# Mutating a minibinder against a Paenibacillus heavy metal-binding domain-containing protein

The target was a heavy metal-binding domain-containing protein from an unclassified Paenibacillus, possibly a single domain of it.

Target sequence: MVVNIYEHSDLIPIATIDYFPGREVGYVKFLSQDGSSMSDVTRKLQLQAYKAGADAIIGFSVIFIPNTYKFLSTGTAVKFKD

Starting minibinder: SLKDGDKVYYPLKLLDKNGKIRTFLIPAIAREIPSKGPPKFILELIREEAEKIIKDYMTEKQRKFLLDELSEFFKSMPVN

The predicted pose of the binder on its target:
Amino acid sequence: MVVNIYEHSDLIPIATIDYFPGREVGYVKFLSQDGSSMSDVTRKLQLQAYKAGADAIIGFSVIFIPNTYKFLSTGTAVKFKD
Amino acid sequence: SLKDGDKVYYPLKLLDKNGKIRTFLIPAIAREIPSKGPPKFILELIREEAEKIIKDYMTEKQRKFLLDELSEFFKSMPVN
């Protein structure tokens, strides 16, 4: 499934797959964040990518850790070619 | 491309009791929401199906917490 998630207009888009539909990527950097909710770890990751100058996150994933009631988010920050 | 009422699958990961990361394809329904540009959707969790998929991997308390969080995440993060 391809997911392009917007949360407020100034947050970068996210895809759960390893490419962004219709765009080629040139720069890559692996990111991770942790937090107490799925929305929190996603927003943290988006801010991290934004600060790194990225256009999008691909390979987005959230991992639930049942014993801790915590989440880890991961993804690859990318810049689009063109 | 998505349309209202499409069934989709979200890849949710969890750390199991053996330290292994497991991926579950969690079913949801795409629901179209108002937008000025291209159509936007939120995901509506199919809670009963999701419960069956994950029930053997956590306690009832942990499952309720996760599915509540996932439902809120789906509502807060529009897709296209």

All structures and binding outcomes here were computed, not measured.

## Variant 1: Y10W/L14K/S76P/V79S

Y10W/L14K/S76P/V79S was compared with the starting design, and its predicted binding was worse. In the binder's first strand, Trp10 reached the target's Val3, Tyr6 and Phe60, while Lys14 traded target Phe64 for Pro66. Pro76, in the binder's second helix, gave up a hydrogen bond to target Ser39, and Ser79 no longer rested on target Val3. These losses may have outweighed the larger ring's gains, and the starting sequence remained the working design.

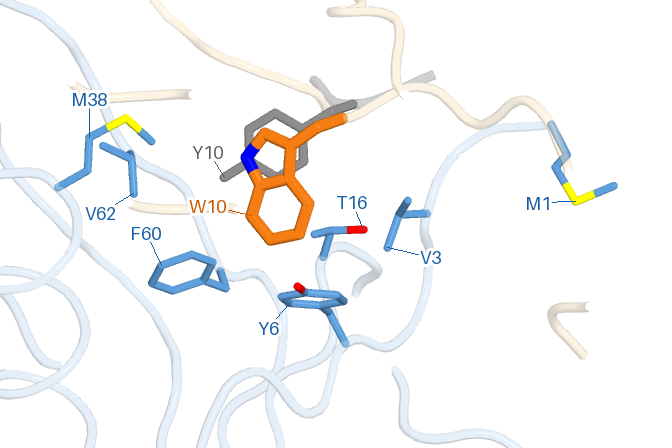
Y10W near target Val3, Tyr6 and Phe60, with the old side chain in gray, the new one in orange and target residues in blue. Dashes in these pictures mark polar contacts in a single prediction; the description keeps to bonds found in a majority of the models.

## Variant 2: V8A/K13E/L15I/N80D

V8A/K13E/L15I/N80D led to parity in predicted affinity and was not kept. Despite its reversed charge, binder Glu13 preserved the hydrogen bond to target Ser61 and the backbone pairing with Val62 and Phe64. Ile15 met target Phe64 and Ile65 just as leucine had. Ala8 mostly let go of target Met1, and position 80 stayed free. Backbone pairing depends little on side-chain identity, which may explain the tolerance.

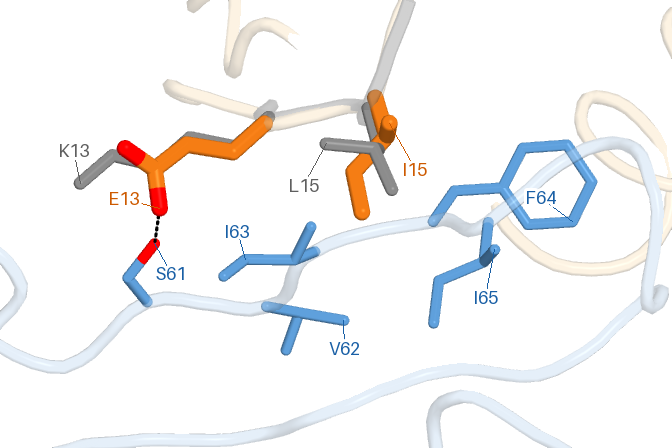
K13E and L15I beside the target stretch from Ser61 to Ile65.

## Variant 3: Y9V/K13H/I21S/E69Y

With Y9V/K13H/I21S/E69Y, modelled engagement with the target faded sharply. No reliable complex emerged, so only the old contacts offered clues. Binder Tyr9 and Ile21 had merely grazed the target, but Lys13 had paired with its strand, and Glu69 had hydrogen-bonded to the backbone of its Met38. The latter two positions were the likelier suspects.

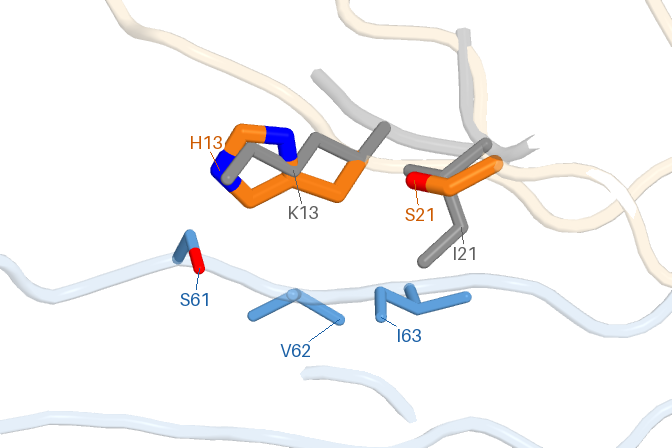
K13H and I21S with target Ser61, Val62 and Ile63.

## Variant 4: F65M/L66N/E69Q/S76T

As a result of F65M/L66N/E69Q/S76T, predicted affinity fell steeply, and the binder could not be placed with confidence. All these mutations lay in its second helix, where Phe65 and Leu66 had covered target Phe64 and Phe71. Losing a ring and putting polar asparagine against that aromatic patch plausibly hurt, though the hydrogen-bonding positions 69 and 76 changed too.

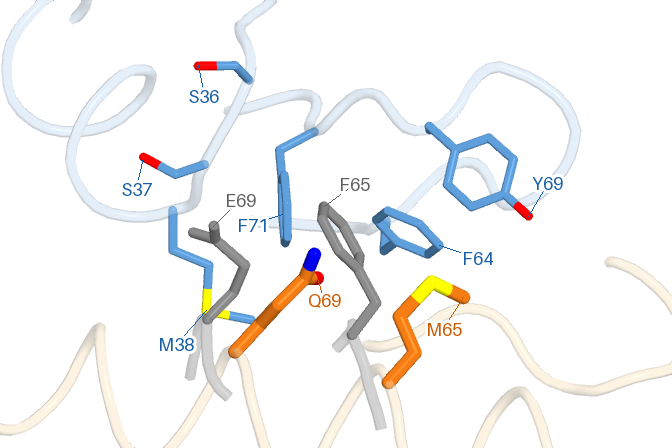
F65M and E69Q near target Met38, Phe64, Tyr69 and Phe71.

## Variant 5: P11Y

P11Y made no real change to predicted binding and was set aside. Binder Pro11 had leaned on target Thr16, whereas tyrosine found no lasting partner. Binder Val8 also left target Met1, while Tyr10 and Glu69 picked up packing on target Met38. The small losses and gains may have cancelled.

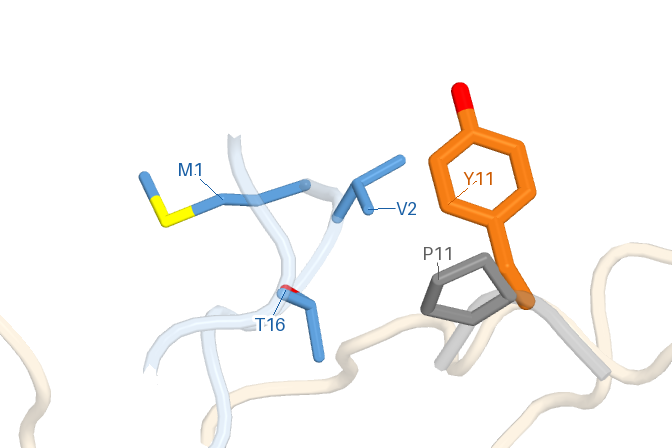
P11Y with target Met1, Val2 and Thr16.

## Variant 6: M58R/F65Q/L66Y/N80T

M58R/F65Q/L66Y/N80T was expected to bind much more weakly than the working design, and it yielded no trustworthy structure of the complex. Binder Met58, Phe65 and Leu66 had all pressed against target Phe64, while Asn80 had been free. Arginine, glutamine and tyrosine brought charge and polar groups to this oily cluster, a probable mismatch.

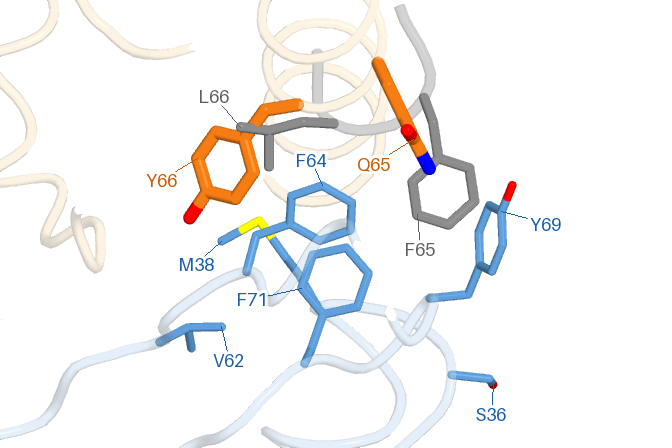
F65Q and L66Y near target Phe64, Tyr69 and Phe71.

## Variant 7: Y10F/E32K/M77G/P78V

Y10F/E32K/M77G/P78V was weighed against the working design, and its predicted binding was better. Binder Phe10 settled on target Val3 and Tyr6, where tyrosine had only skimmed the surface elsewhere. In the binder's tail, Gly77 exchanged methionine's contact with target Thr42 for a backbone hydrogen bond to Tyr6. Val78 packed against target Glu7 and paired with its backbone, while Lys32 stayed clear of the interface. Binder Tyr9 and Leu12 also gained packing, although Leu14 left target Phe64.

Glycine's flexibility and the removal of a rigid proline may have let the tail lie along the target's N-terminal loop. No mutation was tested alone, so the credit belonged to the set, which became the working design.

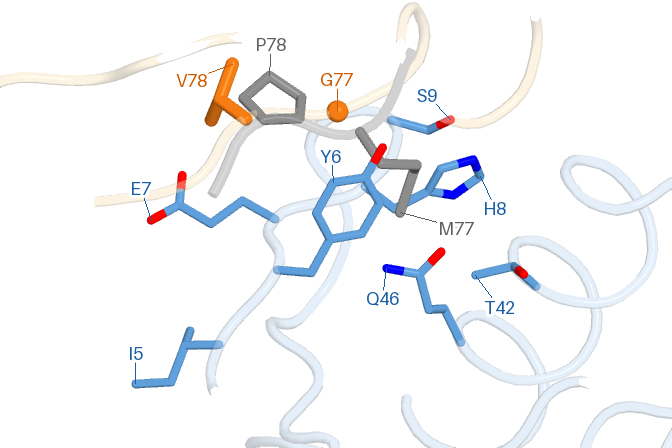
M77G and P78V alongside target Tyr6, Glu7, His8 and Thr42.

## Variant 8: L14R

L14R brought a gain in predicted affinity and was carried forward. Binder Leu14 had by now come to rest on target Pro66, and arginine did the same. Elsewhere, binder Phe10 gained target Thr16, while Glu69 lost its packing on target Met38 and Ser76 its hydrogen bond to target Ser39. These contacts did not clearly explain the improvement. Lysine had also reached Pro66 in variant 1, but the accompanying mutations obscured its effect.

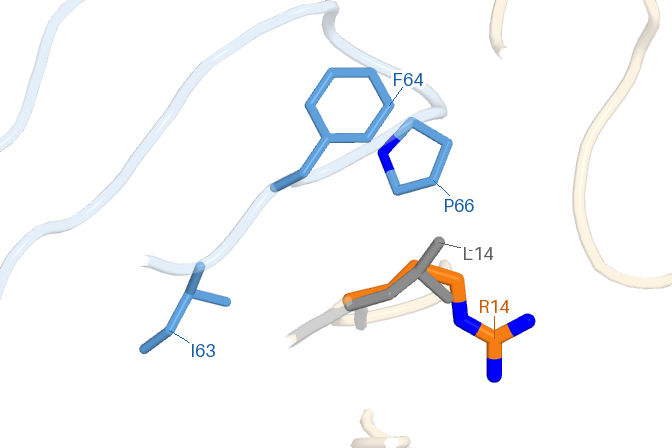
L14R with target Ile63, Phe64 and Pro66.

## Variant 9: L15V/L66K/L70Y/V79Y

The predicted engagement of L15V/L66K/L70Y/V79Y dropped drastically, leaving no dependable binding arrangement. Binder Leu15 had touched target Ile65, Leu66 the aromatic patch, Leu70 target Met38, and Val79 target Val3 and Tyr6. A lysine charge against the aromatic rings was one likely cost, and the bulky tyrosines may have crowded sites that suited smaller side chains.

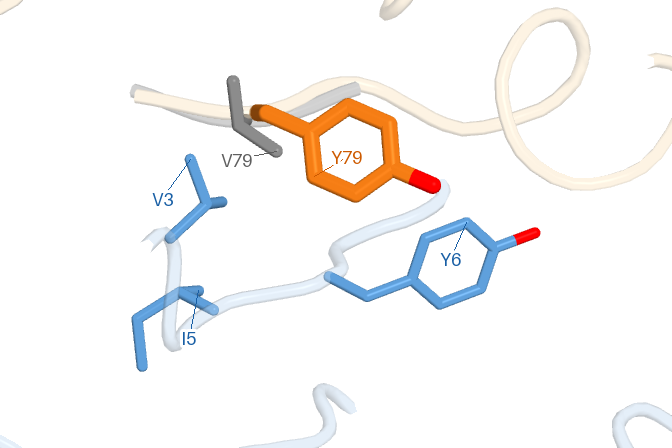
V79Y near target Val3, Ile5 and Tyr6.

## Variant 10: L43F

With L43F, computed affinity decreased greatly. Leu43, in the binder's third strand, had only brushed target Val3 and Tyr6, and phenylalanine made no stable target contact. Yet binder Phe10 lost both of those residues, and binder Lys40 lost a salt bridge to target Glu7. The larger ring probably disturbed the surface that received the target's N-terminal loop.

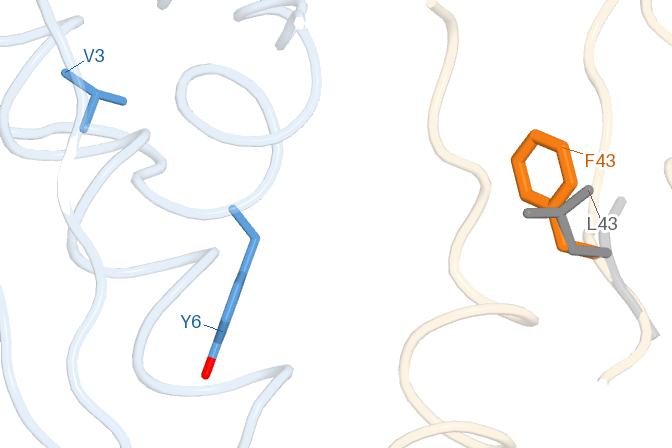
L43F with target Val3 and Tyr6.

## Variant 11: K17N

K17N left predicted binding essentially unchanged and was not adopted. In a binder loop, Lys17 had scarcely reached target Asn67, whereas asparagine packed against it and formed a hydrogen bond. Such a bond may do little more than replace bonds to water.

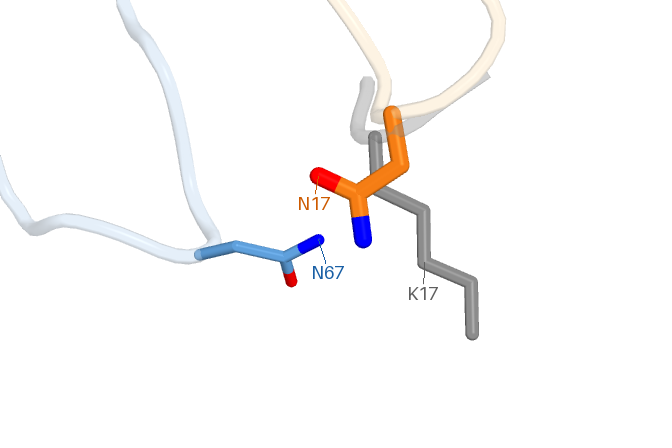
K17N next to target Asn67.

## Variant 12: V8S/F10Y/G77N/N80H

V8S/F10Y/G77N/N80H was predicted to bind far more weakly than the working design. The binder shifted on the target, and its Tyr9 lost backbone pairing with target Met1 and Val3. Ser8 and Tyr10 both let go of target Val3, and Asn77 packed on target Tyr6 in place of glycine's backbone hydrogen bond. His80 kept the bond to target Glu7. Added polarity around Val3 and added bulk at position 77 were both plausible causes.

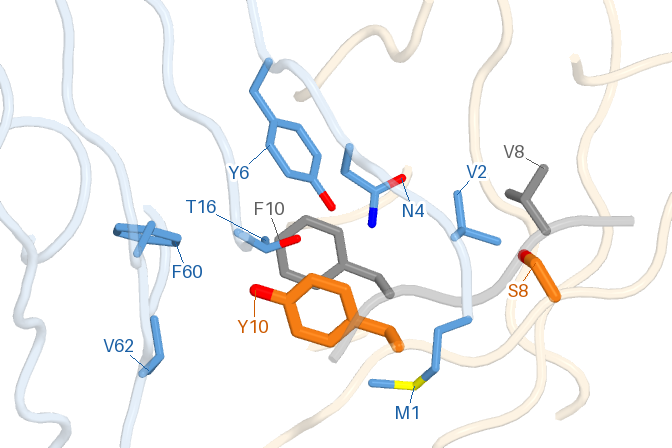
F10Y and V8S near target Met1, Val2, Tyr6 and Thr16.

## Variant 13: K20E

K20E was set against the working design, and its predicted binding was equivalent. Neither lysine nor glutamate at this spot in the binder's second strand held a target contact, which probably explained why reversing the charge mattered so little. Lys20 stayed.

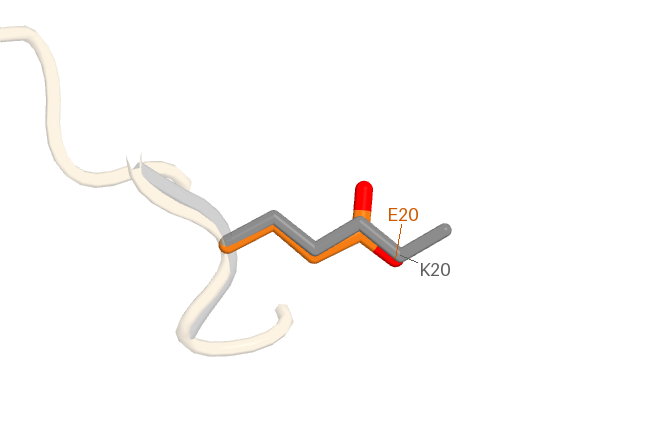
K20E, with no target residue close enough to be drawn.

## Variant 14: F65R/L66F/G77S/V78A

F65R/L66F/G77S/V78A produced a large loss in predicted affinity and no credible docked structure. The mutations struck two regions at once: the binder helix covering target Phe64, Tyr69 and Phe71, and the tail bonded to target Tyr6 and Glu7. Charged Arg65 seemed a poor fit for the aromatic patch, but its effect could not be separated from the others.

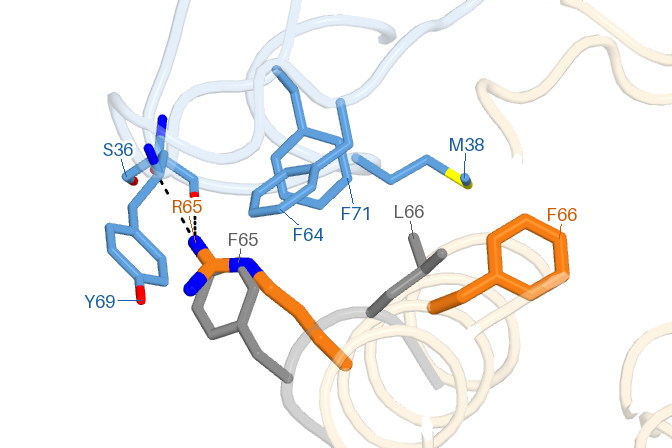
F65R and L66F facing target Phe64, Tyr69 and Phe71.

## Variant 15: E69Y

Under E69Y, modelled engagement weakened dramatically. Tyrosine lay against target Ser37 and Phe71 but lacked glutamate's hydrogen bond to the backbone of Met38. Binder Glu72 and Phe73 gained contacts with target Ser39, while Phe10 and Phe74 lost theirs with target Tyr6. The carboxylate probably helped hold the helix in position, and this same mutation may have contributed to the result in variant 3.

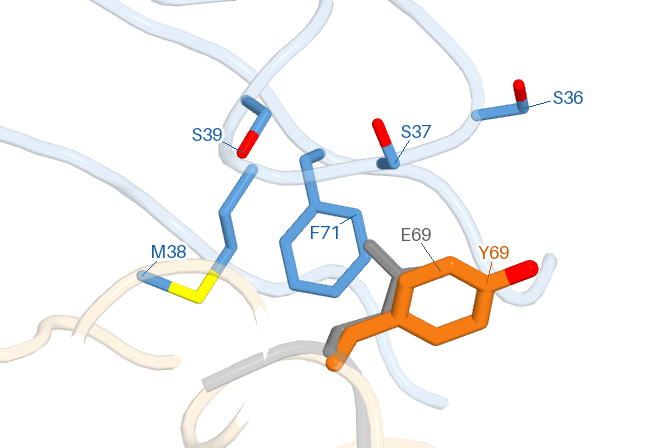
E69Y beside target Ser37, Met38, Ser39 and Phe71.

## Variant 16: L2V

After L2V, predicted affinity held level, and the working design was unchanged. Near the binder's N-terminus, valine rested on target Met1 as leucine had. Either small hydrophobic side chain appeared sufficient there.

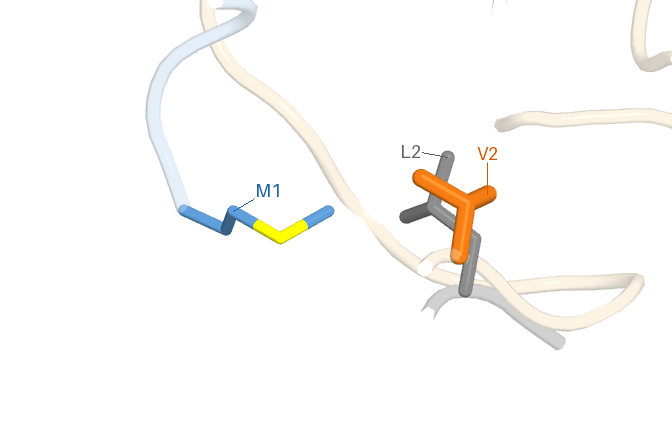
L2V against target Met1.

## Variant 17: L12I/K61E/G77M/V78P

L12I/K61E/G77M/V78P gave a much worse predicted binder. Ile12 still met target Met38 and Val62, and Glu61 still met target Tyr69. With the original tail residues restored, Met77 packed on target Tyr6 without the backbone hydrogen bond, although Pro78 kept the pairing with target Glu7. Binder Phe10 also moved from target Val3 and Thr16 to Met38. The result supported a role for the tail in variant 7, without proving it.

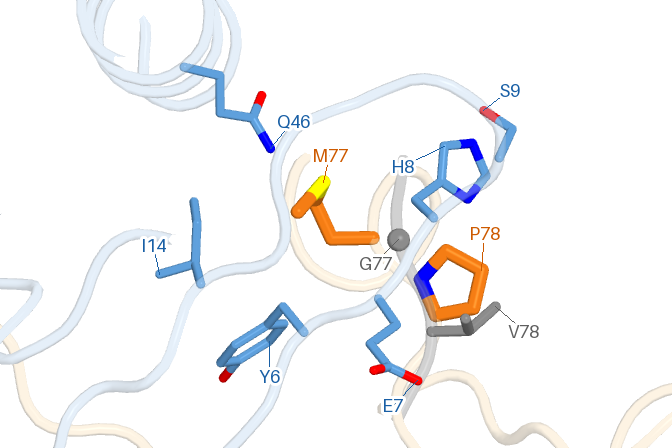
G77M and V78P along target Tyr6, Glu7, His8 and Ser9.

## Variant 18: I21E

I21E was expected to bind on par with the working design and was left out. Neither side chain at this position in the binder's second strand held on to the target. Binder Leu12 lost its packing on target Met38, and Leu15 its packing on target Ile65, at no apparent cost.

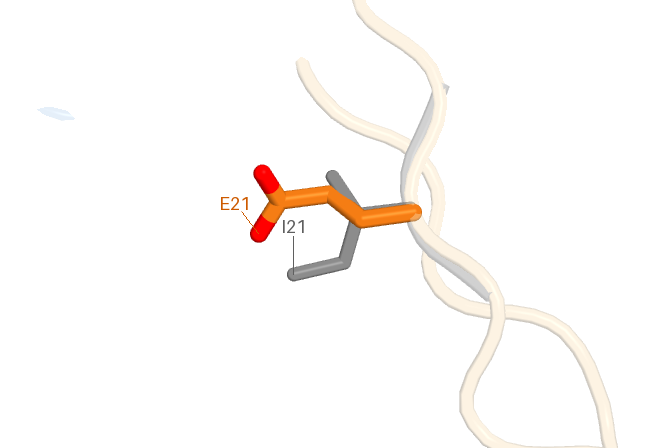
I21E, with no target residue near enough to show.

## Variant 19: K40R

K40R was compared with the working design, and its predicted binding was about the same, so lysine was retained. Lys40, in a binder loop, had formed a salt bridge with target Glu7, which arginine hardly reached. The bridge therefore seemed dispensable, suggesting that its loss was not the main problem with L43F.

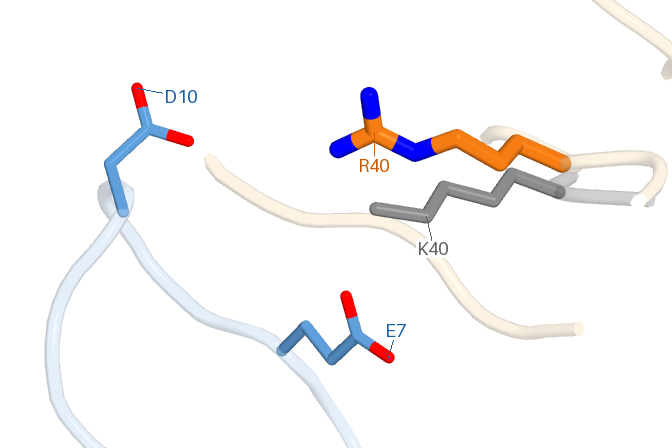
K40R near target Glu7 and Asp10.

## The final design

The best design was variant 8, which carried Y10F/L14R/E32K/M77G/P78V. It was predicted to bind far better than the start, with a confidently modelled interface.

Final sequence: SLKDGDKVYFPLKRLDKNGKIRTFLIPAIARKIPSKGPPKFILELIREEAEKIIKDYMTEKQRKFLLDELSEFFKSGVVN

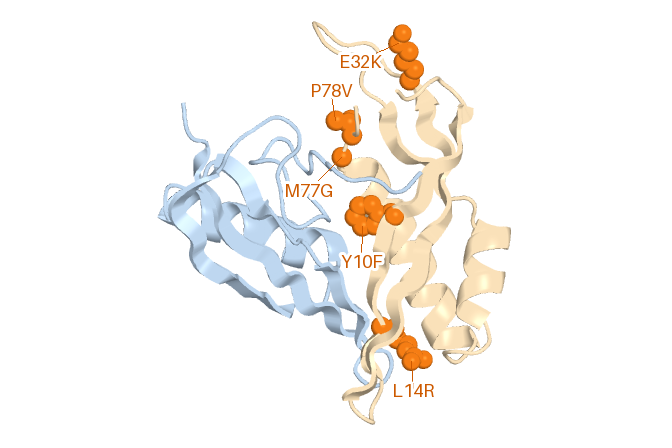
The final complex, with the target in pale blue, the binder in pale orange and side chains that differ from the start as orange spheres.

## What this target wants from a binder

The predictions favored a first strand that paired with the target's backbone, through binder Tyr9 to Met1 and Val3, and through Lys13 and Leu15 to Val62 and Phe64. Hydrophobic Val8 and Phe10 covered target Val3, and Leu12 met target Met38 and Val62. At position 14, beside target Pro66, arginine was preferred to leucine.

They also favored a hydrophobic face built from binder Met58, Phe65 and Leu66 against the target's Phe64, Tyr69 and Phe71 patch, with Leu70 and Phe73 on target Met38. Every variant that changed Phe65 or Leu66 was predicted to be far worse, though each carried other mutations. Within this face, binder Glu69 supplied a hydrogen bond to the Met38 backbone that tyrosine did not replace.

Along target Tyr6 and Glu7, the favored tail combined flexible Gly77 with small hydrophobic Val78 and Val79, making hydrogen bonds through its backbone.

The models argued against aromatic bulk at binder positions 43 and 69 and, less directly, against polar groups on the aromatic patch or a side chain at position 77. Single mutations at positions 2, 11, 17, 20, 21 and 40 made little predicted difference, even when they added a hydrogen bond or removed a salt bridge.